# Substitutions in a minibinder against a Thermoproteota DUF4258 domain-containing protein

Target sequence: MVVLSPLYSLHVSKHARERMEERRVSLDEVIEALEDPVQIVYDEENDVYLALGSNEIAVVYAARGRVVEIVTVLRRQEYEALVGRLQGRRYKVVY

Starting binder sequence: VERFLKKFERFFENTKMTPEEAKRKFQQFLKEFREAARGEMSEEEIRRFMRMMRFMFMHFLFRLEKRQQQQ

A model of the two together, with the target as the first chain:
């Protein structure tokens, strides 16, 4: 699935769509998290970013120029568990 | 506004900039965008475009910084 905006293309993977359905997360909520993040970290091992939005939705995505590919979505608690233990060794704060 | 967006897109094609040079040029670009958009776009539309531009720039800047560290 591809969503276009004036400045970037948003691609949503099948896995991400399945997770969004499971967690009842809308596409609008994903976009809000990406455009109004409270934190973004980079996962050096997988070359992906994790953005935690003010709406408490976290989005895992790859960014290649003007293309943003959504890999999966997480709730805040899942995000914190994933990032908090290894932040200084694997995850680098970008924002 | 469309001419400005095209100028913004070309901004990211220059991968030879240092992180500091990129920051300076981006701040100047935002200032020029805000001035050019005044009277043509609402303040809300301007803020949304600026958020999108900052989102795009942040990833570009991060990649420039990572490239510098990996050298």

The target was a DUF4258 domain-containing protein from Thermoproteota, possibly a single domain of it. The site combined a tyrosine-rich strand surface, a helix bearing Leu34 and Glu35, and loops presenting Pro6, Leu7 and Arg66.

The 71-residue binder initially engaged it mostly through helix 3, where Phe49, Met52, Met53, Phe55, Met56, Met58, His59 and Phe62 lay against the target and Arg48 paired with target Glu35. Helix 1 contributed Phe8 and Glu9. All structures and outcomes here were predicted, and none was measured.

Substitutions refer to the binder. Each trial was compared with the parent sequence, the best design at that point, and only improvements were carried forward.

## Trial 1

With p.Phe49Met + p.Phe55Met + p.Met58Tyr, the design was a poorer predicted binder. In the parent sequence, these helix 3 residues had met three target patches: Pro6 for position 49, Leu34, Tyr61 and Val68 for position 55, and Ile40 and Tyr95 for position 58. The variant could not be placed reliably. Exchanging two rigid rings for flexible chains may have loosened the fit, although no substitution was tested alone.

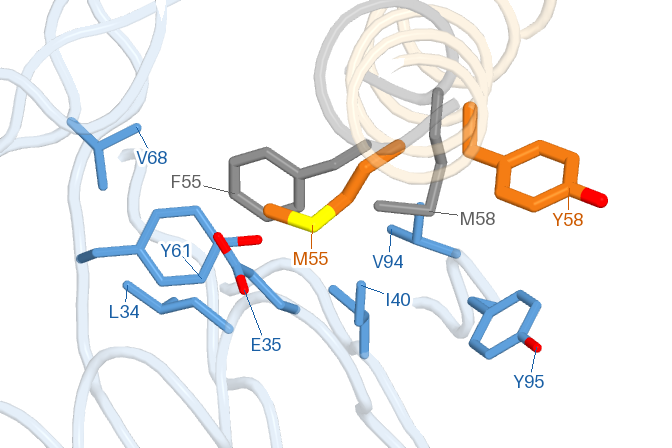
Binder p.Phe55Met + p.Met58Tyr (old side chains gray, new ones orange) with target Leu34, Ile40, Tyr61, Val68 and Tyr95 (blue). Dashes in these pictures mark polar contacts in a single prediction; the text goes by what most predictions agree on, which may be fewer bonds.

## Trial 2

The combination p.Glu9Gln + p.Met52Glu + p.His59Pro weakened predicted binding and left the binding mode uncertain. Binder Glu9 had formed a salt bridge with target Arg66, Met52 had covered target Leu7 and Tyr8, and His59 had hydrogen-bonded to target Tyr61. Plausible causes included the lost charge pair, a new acid near target Glu35, and a proline disrupting helix 3.

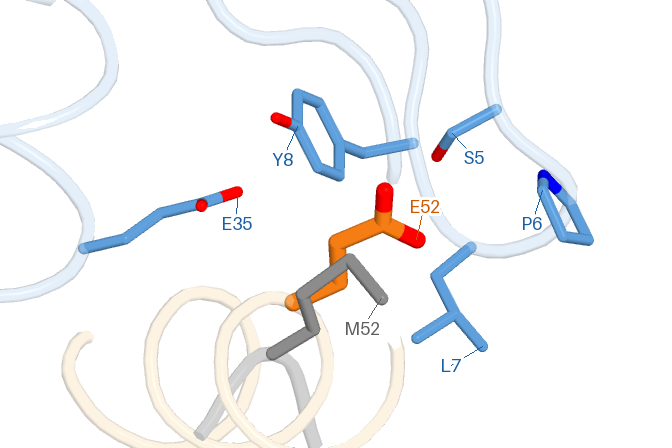
Binder p.Met52Glu with target Leu7, Tyr8 and Glu35.

## Trial 3

After p.Lys16Asp + p.Lys25Glu + p.Phe62His, predicted binding was about the same, and the parent sequence was retained. Positions 16, in a loop, and 25, in helix 2, made no lasting target contact. Binder His62 kept the ring packing against target Tyr42 and Tyr49 and added a hydrogen bond to the latter, but lost target Val94. Binder Phe55 gained target Ile40 while Met58 lost target Tyr95, so gains and losses may have cancelled.

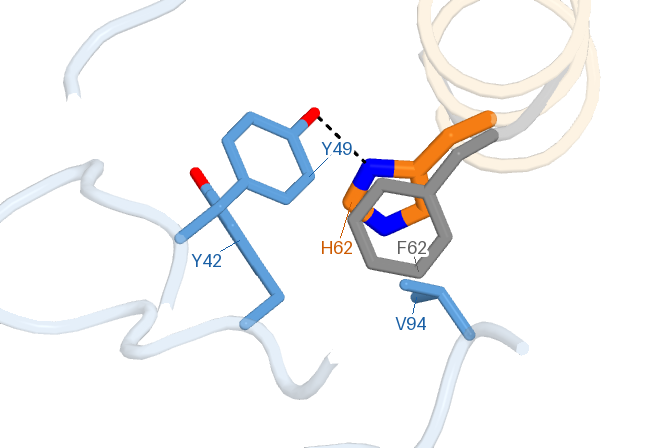
Binder p.Phe62His with target Tyr42, Tyr49 and Val94.

## Trial 4

The variant p.Phe8Met + p.Met52Val + p.His59Ile was predicted to bind far worse, and no dependable complex emerged. Binder Phe8 and Met52 had both touched target Leu7, and His59 had rested against target Tyr49, Tyr61 and Ala63. Thinner coverage of the target leucine was one possible explanation, but the three effects could not be separated.

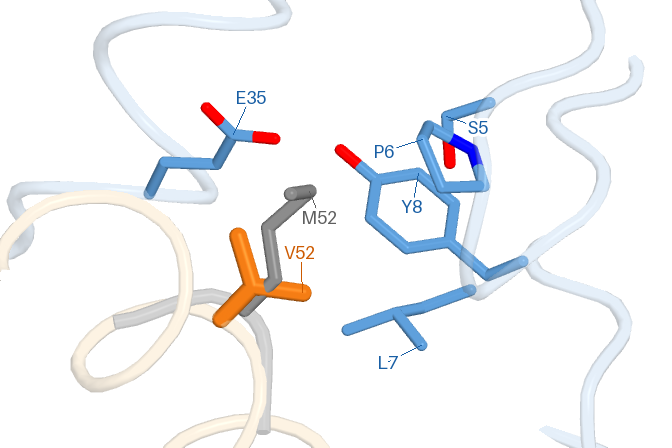
Binder p.Met52Val, overlaid on the earlier design's pose, with target Pro6, Leu7 and Tyr8.

## Trial 5

On its own, p.Met58Ile gave a better predicted binder, which became the parent sequence. Methionine had contacted target Ile40 and Tyr95, whereas isoleucine kept only Tyr95. Binder Phe55 gained target Tyr8, and His59 lost target Ala63. These shifts did not clearly explain the gain; a less flexible hydrophobic side chain may have been cheaper to immobilize.

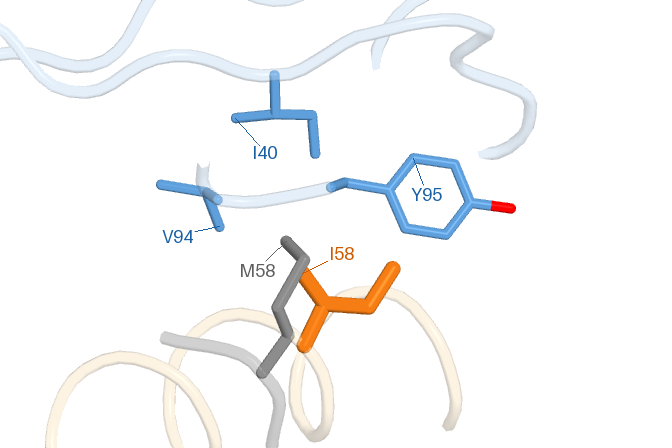
Binder p.Met58Ile with target Ile40, Val94 and Tyr95.

## Trial 6

With p.Arg48Pro + p.Arg54Ala + p.Phe55Tyr + p.Arg63Glu, predicted binding was much weaker, and the binder's placement was unresolved. In the parent sequence, Arg48 and Arg63 had formed salt bridges with target Glu35 and Asp47, respectively, and Arg54 had hydrogen-bonded to target Tyr95. The variant removed these arginines, put proline into helix 3, and added a hydroxyl to the ring facing target Leu34 and Val68. Any of these could have contributed.

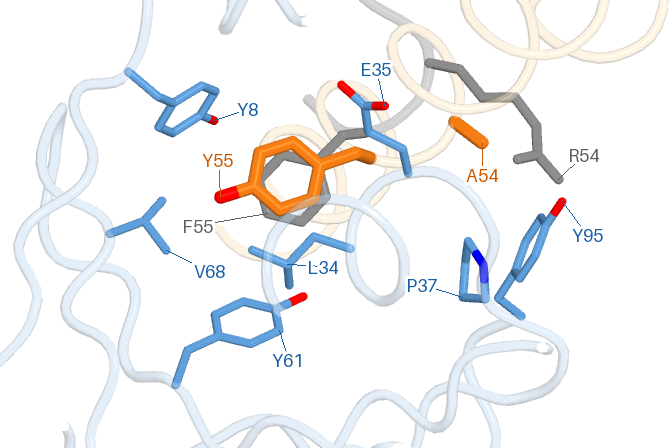
Binder p.Phe55Tyr + p.Arg54Ala with target Leu34, Glu35, Tyr61, Val68 and Tyr95.

## Trial 7

Introducing p.Arg48Met + p.Arg54Phe + p.Phe62Leu produced a far poorer predicted binder whose contacts could not be assigned. Nonpolar side chains could not reproduce the arginines' bonds to target Glu35 and Tyr95. Leucine also lacked the flat ring that binder Phe62 had set against target Tyr42, Tyr49, Lys92 and Val94, so both polar and aromatic losses may have mattered.

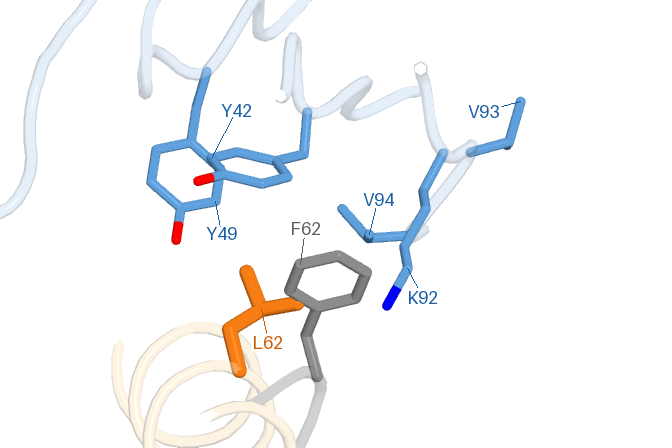
Binder p.Phe62Leu with target Tyr42, Tyr49, Lys92 and Val94.

## Trial 8

The set p.Leu5Ile + p.Met52Gln + p.Gln69Ala left predicted binding essentially unchanged and was not kept. Binder Ile5, in helix 1, sat against target Leu7, which leucine had only grazed. Gln52 retained target Leu7 and Tyr8 and traded target Pro6 for a hydrogen bond to target Glu35, suggesting that a neutral amide was tolerated there. Position 69 stayed off the interface, while binder Phe62 shifted from target Val94 to Tyr91 and Val93.

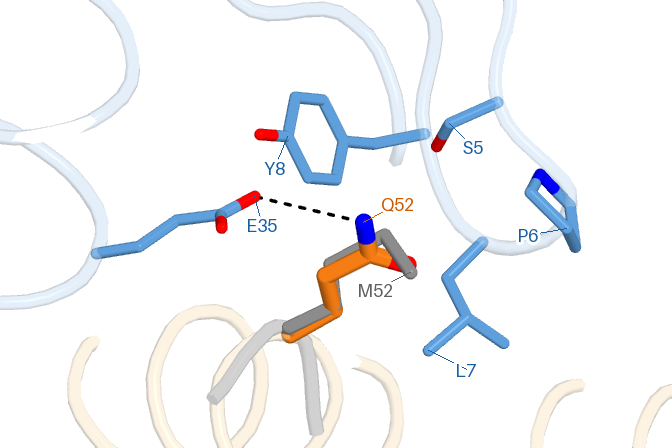
Binder p.Met52Gln with target Pro6, Leu7, Tyr8 and Glu35.

## Trial 9

Carrying p.Glu9Lys + p.Met56Ser + p.Phe62Gln, the design was predicted to bind worse. Binder Lys9 hydrogen-bonded to the backbone of target Pro6, but placed a positive charge beside target Arg66 where a salt bridge had been. Ser56 lost methionine's packing against target Tyr8 and Arg66, and Gln62 only brushed the surface that phenylalanine had covered. Repulsion and reduced burial probably outweighed the new contacts.

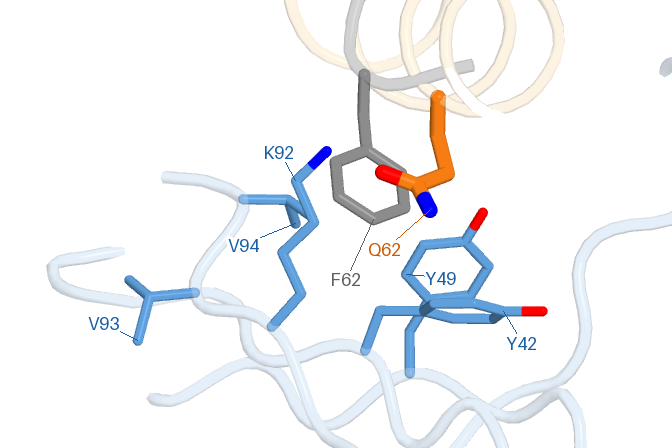
Binder p.Phe62Gln with target Tyr42, Tyr49, Lys92 and Val94.

## Trial 10

Together, p.Glu9His + p.Met52Gln + p.Arg54Gln + p.Phe62His made predicted binding stronger, and all four entered the parent sequence. Binder His9 replaced the salt bridge to target Arg66 with a hydrogen bond and also reached target Leu7. Gln52 and His62 hydrogen-bonded to target Glu35 and Tyr49, respectively, while Gln54 lost the bond to target Tyr95. Binder Ile58 gained target Ile40.

Because the substitutions at 52 and 62 had each appeared in neutral trials, the gain may have come from the other two or from the combination.

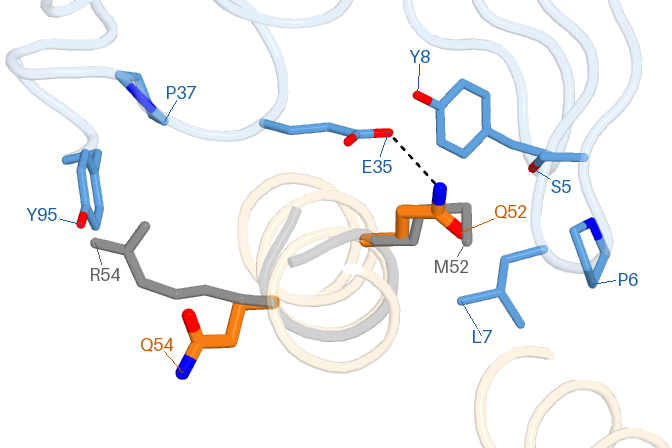
Binder p.Met52Gln + p.Arg54Gln with target Leu7, Tyr8, Glu35 and Tyr95.

## Trial 11

The single substitution p.Phe55Tyr yielded a far poorer predicted binder. Tyrosine contacted the same target residues, Leu34, Tyr61 and Val68, and the only loss was between binder Met56 and target Tyr8. The contacts therefore did not account for so large an effect. A likely inference was that this hydrophobic pocket stripped water from the added hydroxyl without offering it a bonding partner.

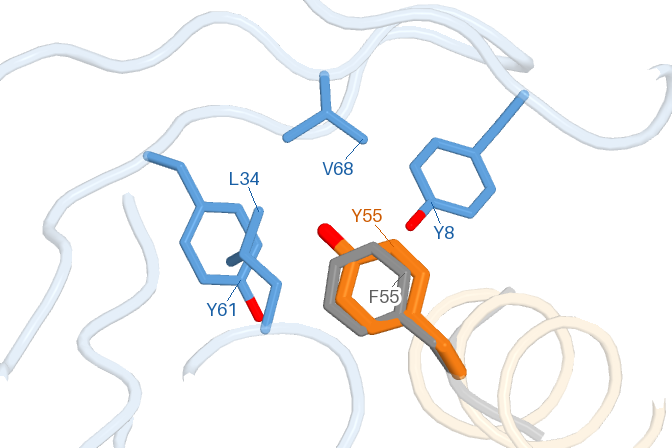
Binder p.Phe55Tyr with target Tyr8, Leu34, Tyr61 and Val68.

## Trial 12

After p.His9Tyr + p.Phe49Trp + p.Met53Ile + p.Phe55Ala, the design was predicted to bind much worse and had no well-defined orientation on the target. Binder positions 9, 49 and 53 had surrounded target Leu7, where larger rings might have caused crowding. Alanine at 55 would also have left the pocket at target Leu34, Tyr61 and Val68 largely empty.

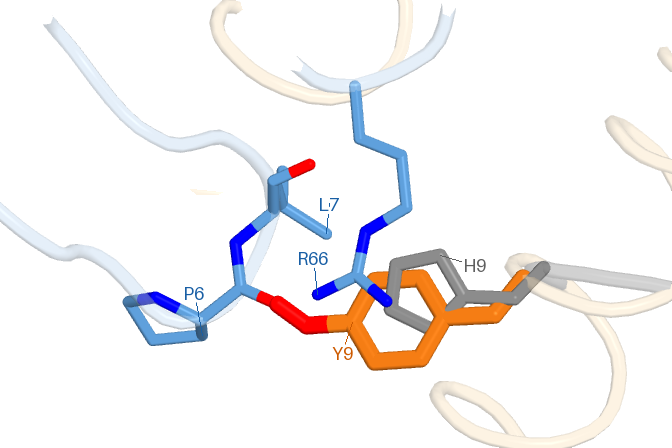
Binder p.His9Tyr with target Pro6, Leu7 and Arg66.

## Trial 13

The charge reversal p.Glu13Lys made little difference to predicted binding and was not adopted. The helix 1 glutamate had only skimmed target Arg66, and lysine found no persistent partner, consistent with a peripheral position.

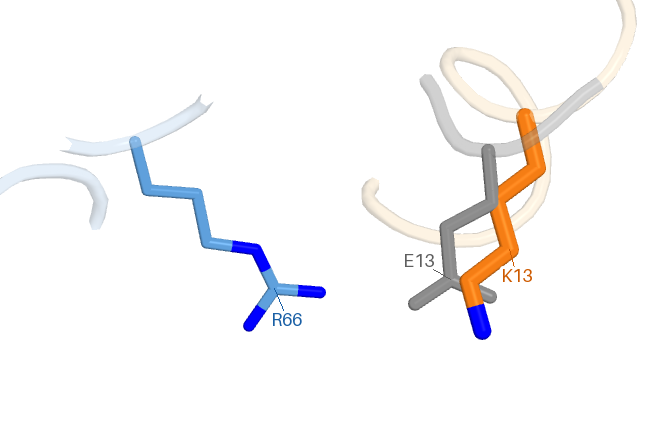
Binder p.Glu13Lys with target Arg66.

## Trial 14

The variant p.Phe12Thr + p.Met53Phe + p.His59Ile was predicted to bind better and became the parent sequence. Position 12, in helix 1, had no stable target contact before or after. Binder Phe53 kept target Leu7, perhaps covering it more fully with its ring. Ile59 retained target Ala63 but gave up target Tyr49 and Tyr61, including the hydrogen bond. Binder Phe55 gained target Tyr8, while Gln52 lost target Leu7, Tyr8 and its bond to Glu35.

With so many losses, the contacts did not readily explain the improvement. Ile59 had also been present in trial 4, so that result did not mean isoleucine was always unsuitable.

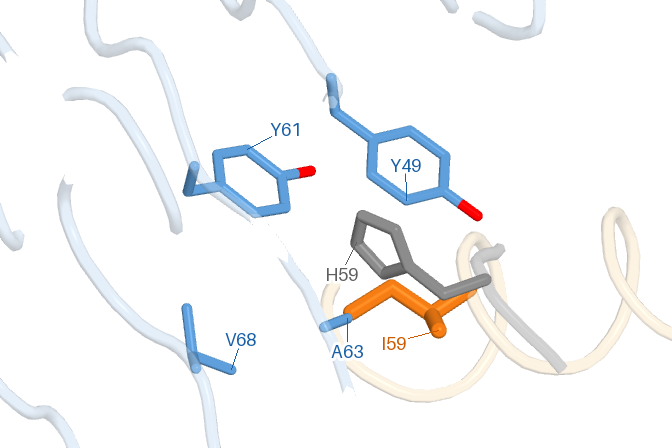
Binder p.His59Ile with target Tyr49, Tyr61 and Ala63.

## Trial 15

With p.Lys16Asp + p.Phe53Met + p.His62Phe + p.Lys66Glu, predicted binding was far weaker, and no trustworthy arrangement was found. The substitutions removed the ring beside target Leu7 and the groups through which binder His62 and Lys66 had hydrogen-bonded to target Tyr49 and Tyr42. Binder Glu66 might also have repelled target Asp47. Asp16, Met53 and Phe62 had all been tolerated in earlier binders, which pointed to position 66 or to the changed background.

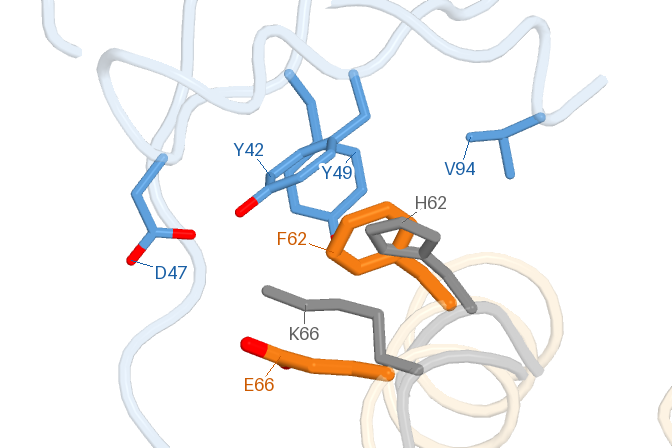
Binder p.His62Phe + p.Lys66Glu with target Tyr42, Asp47 and Tyr49.

## Trial 16

Combining p.Thr15Glu + p.Gln28Glu + p.Gln52Glu + p.Phe53Met gave a much poorer predicted binder with an indeterminate interface. Positions 15, in a loop, and 28, in helix 2, had not engaged the target. Binder Gln52 had lain against target Glu35, so an acid there probably introduced repulsion. Losing the ring next to target Leu7 may have added to the cost.

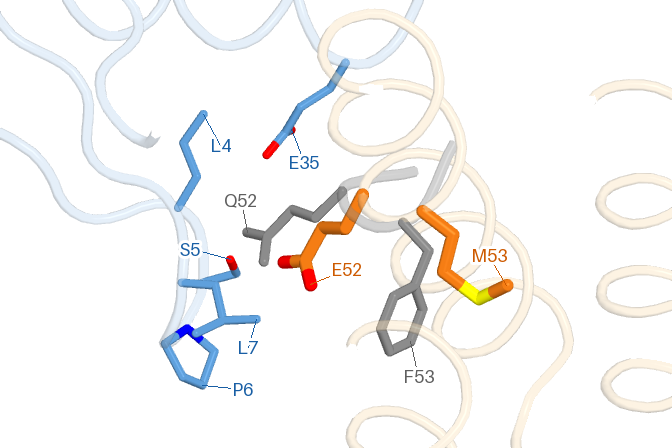
Binder p.Gln52Glu + p.Phe53Met with target Pro6, Leu7 and Glu35.

## Trial 17

The set p.Arg48Lys + p.Arg51Glu + p.Phe53Val was predicted to bind far worse, and its modelled position was unreliable. Binder Arg48 no longer held a steady contact in the parent sequence, but Arg51, also in helix 3, had rested on target Glu35 and Asp36. Glutamate likely opposed that acidic pair, and valine at 53 offered less surface to target Leu7.

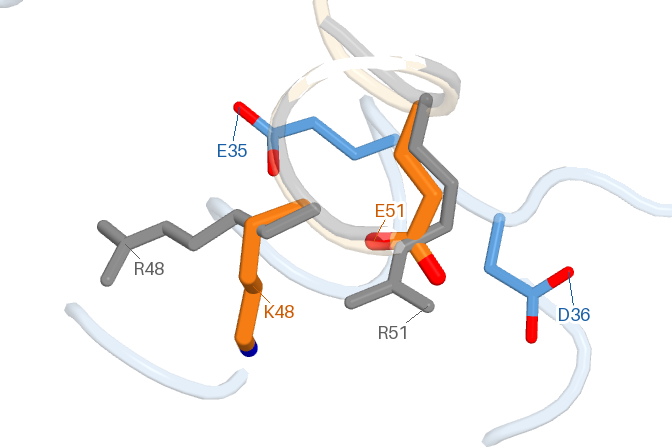
Binder p.Arg51Glu + p.Arg48Lys, overlaid on the earlier design's pose, with target Glu35 and Asp36.

## Trial 18

Following p.His9Asn + p.Leu30Met + p.Gln54Arg, predicted binding was stronger, and the variant became the parent sequence. Binder Asn9 lost target Leu7 but kept a hydrogen bond to target Arg66 and added another involving the backbone. Position 30, in helix 2, stayed clear of the target. Whereas Gln54 had scarcely reached target Tyr95, the restored Arg54 hydrogen-bonded to it and to the backbone of target Glu35, and formed a salt bridge with target Asp36. Either polar network could have supplied the gain.

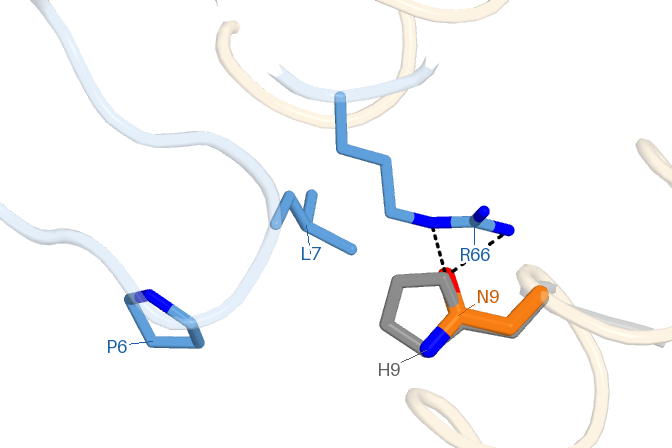
Binder p.His9Asn with target Pro6, Leu7 and Arg66.

## Trial 19

With p.Ile58Ala alone, the design was a poorer predicted binder. Alanine no longer reached target Ile40 or Tyr95. Binder Gln52 also lost target Glu35, and Arg54 lost its bonds to target Glu35 and Asp36. This suggested that isoleucine both filled a hydrophobic patch and steadied the neighbouring polar contacts.

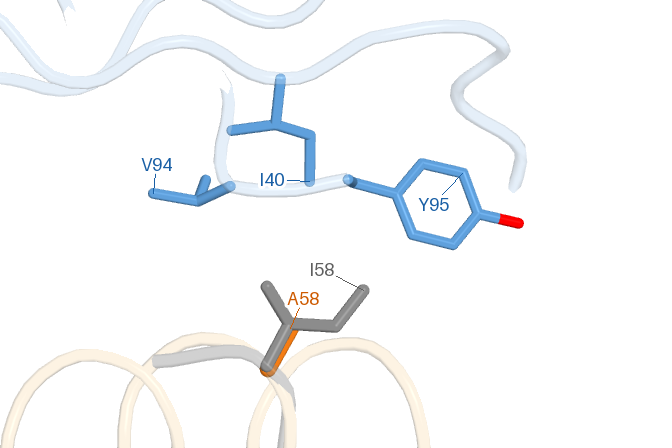
Binder p.Ile58Ala with target Ile40, Val94 and Tyr95.

## Final design

The best design came from trial 18 and was predicted to bind far better than the starting sequence, with a confidently modelled interface. It carried p.Glu9Asn + p.Phe12Thr + p.Leu30Met + p.Met52Gln + p.Met53Phe + p.Met58Ile + p.His59Ile + p.Phe62His.

Final binder sequence: VERFLKKFNRFTENTKMTPEEAKRKFQQFMKEFREAARGEMSEEEIRRFMRQFRFMFIIFLHRLEKRQQQQ

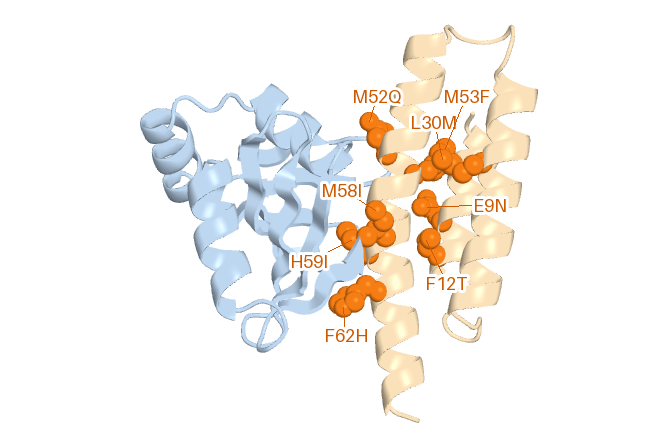
The whole final complex, with the target pale blue, the binder pale orange, and side chains that differ from the start as orange spheres.

## What the predictions favored

The predictions favored a hydrophobic face on binder helix 3, bordered by polar contacts. Single substitutions gave the clearest evidence: position 55 preferred phenylalanine to tyrosine against target Leu34, Tyr61 and Val68, and position 58 preferred isoleucine to methionine or alanine beside target Ile40 and Tyr95.

Other preferences rested on combined substitutions and modelled contacts. Binder Leu5, Phe8 and Phe53 enclosed target Leu7, Met56 covered target Tyr8, and Ile59 met target Ala63. Position 62 suited a ring, histidine or phenylalanine, against target Tyr42 and Tyr49. At the edges, binder Asn9 and Thr12 hydrogen-bonded to target Arg66 in the final model, and Lys66 to target Tyr42. The acidic patch at target Glu35 and Asp36 was matched by binder Arg51, Arg54 and neutral Gln52.

The predictions disfavored a hydroxyl on the ring at binder position 55 and truncation at 58. Less directly, they argued against acids at 51, 52, 63 and 66, proline in helix 3, loss of the ring at 55 or 62, and a small polar residue at 56.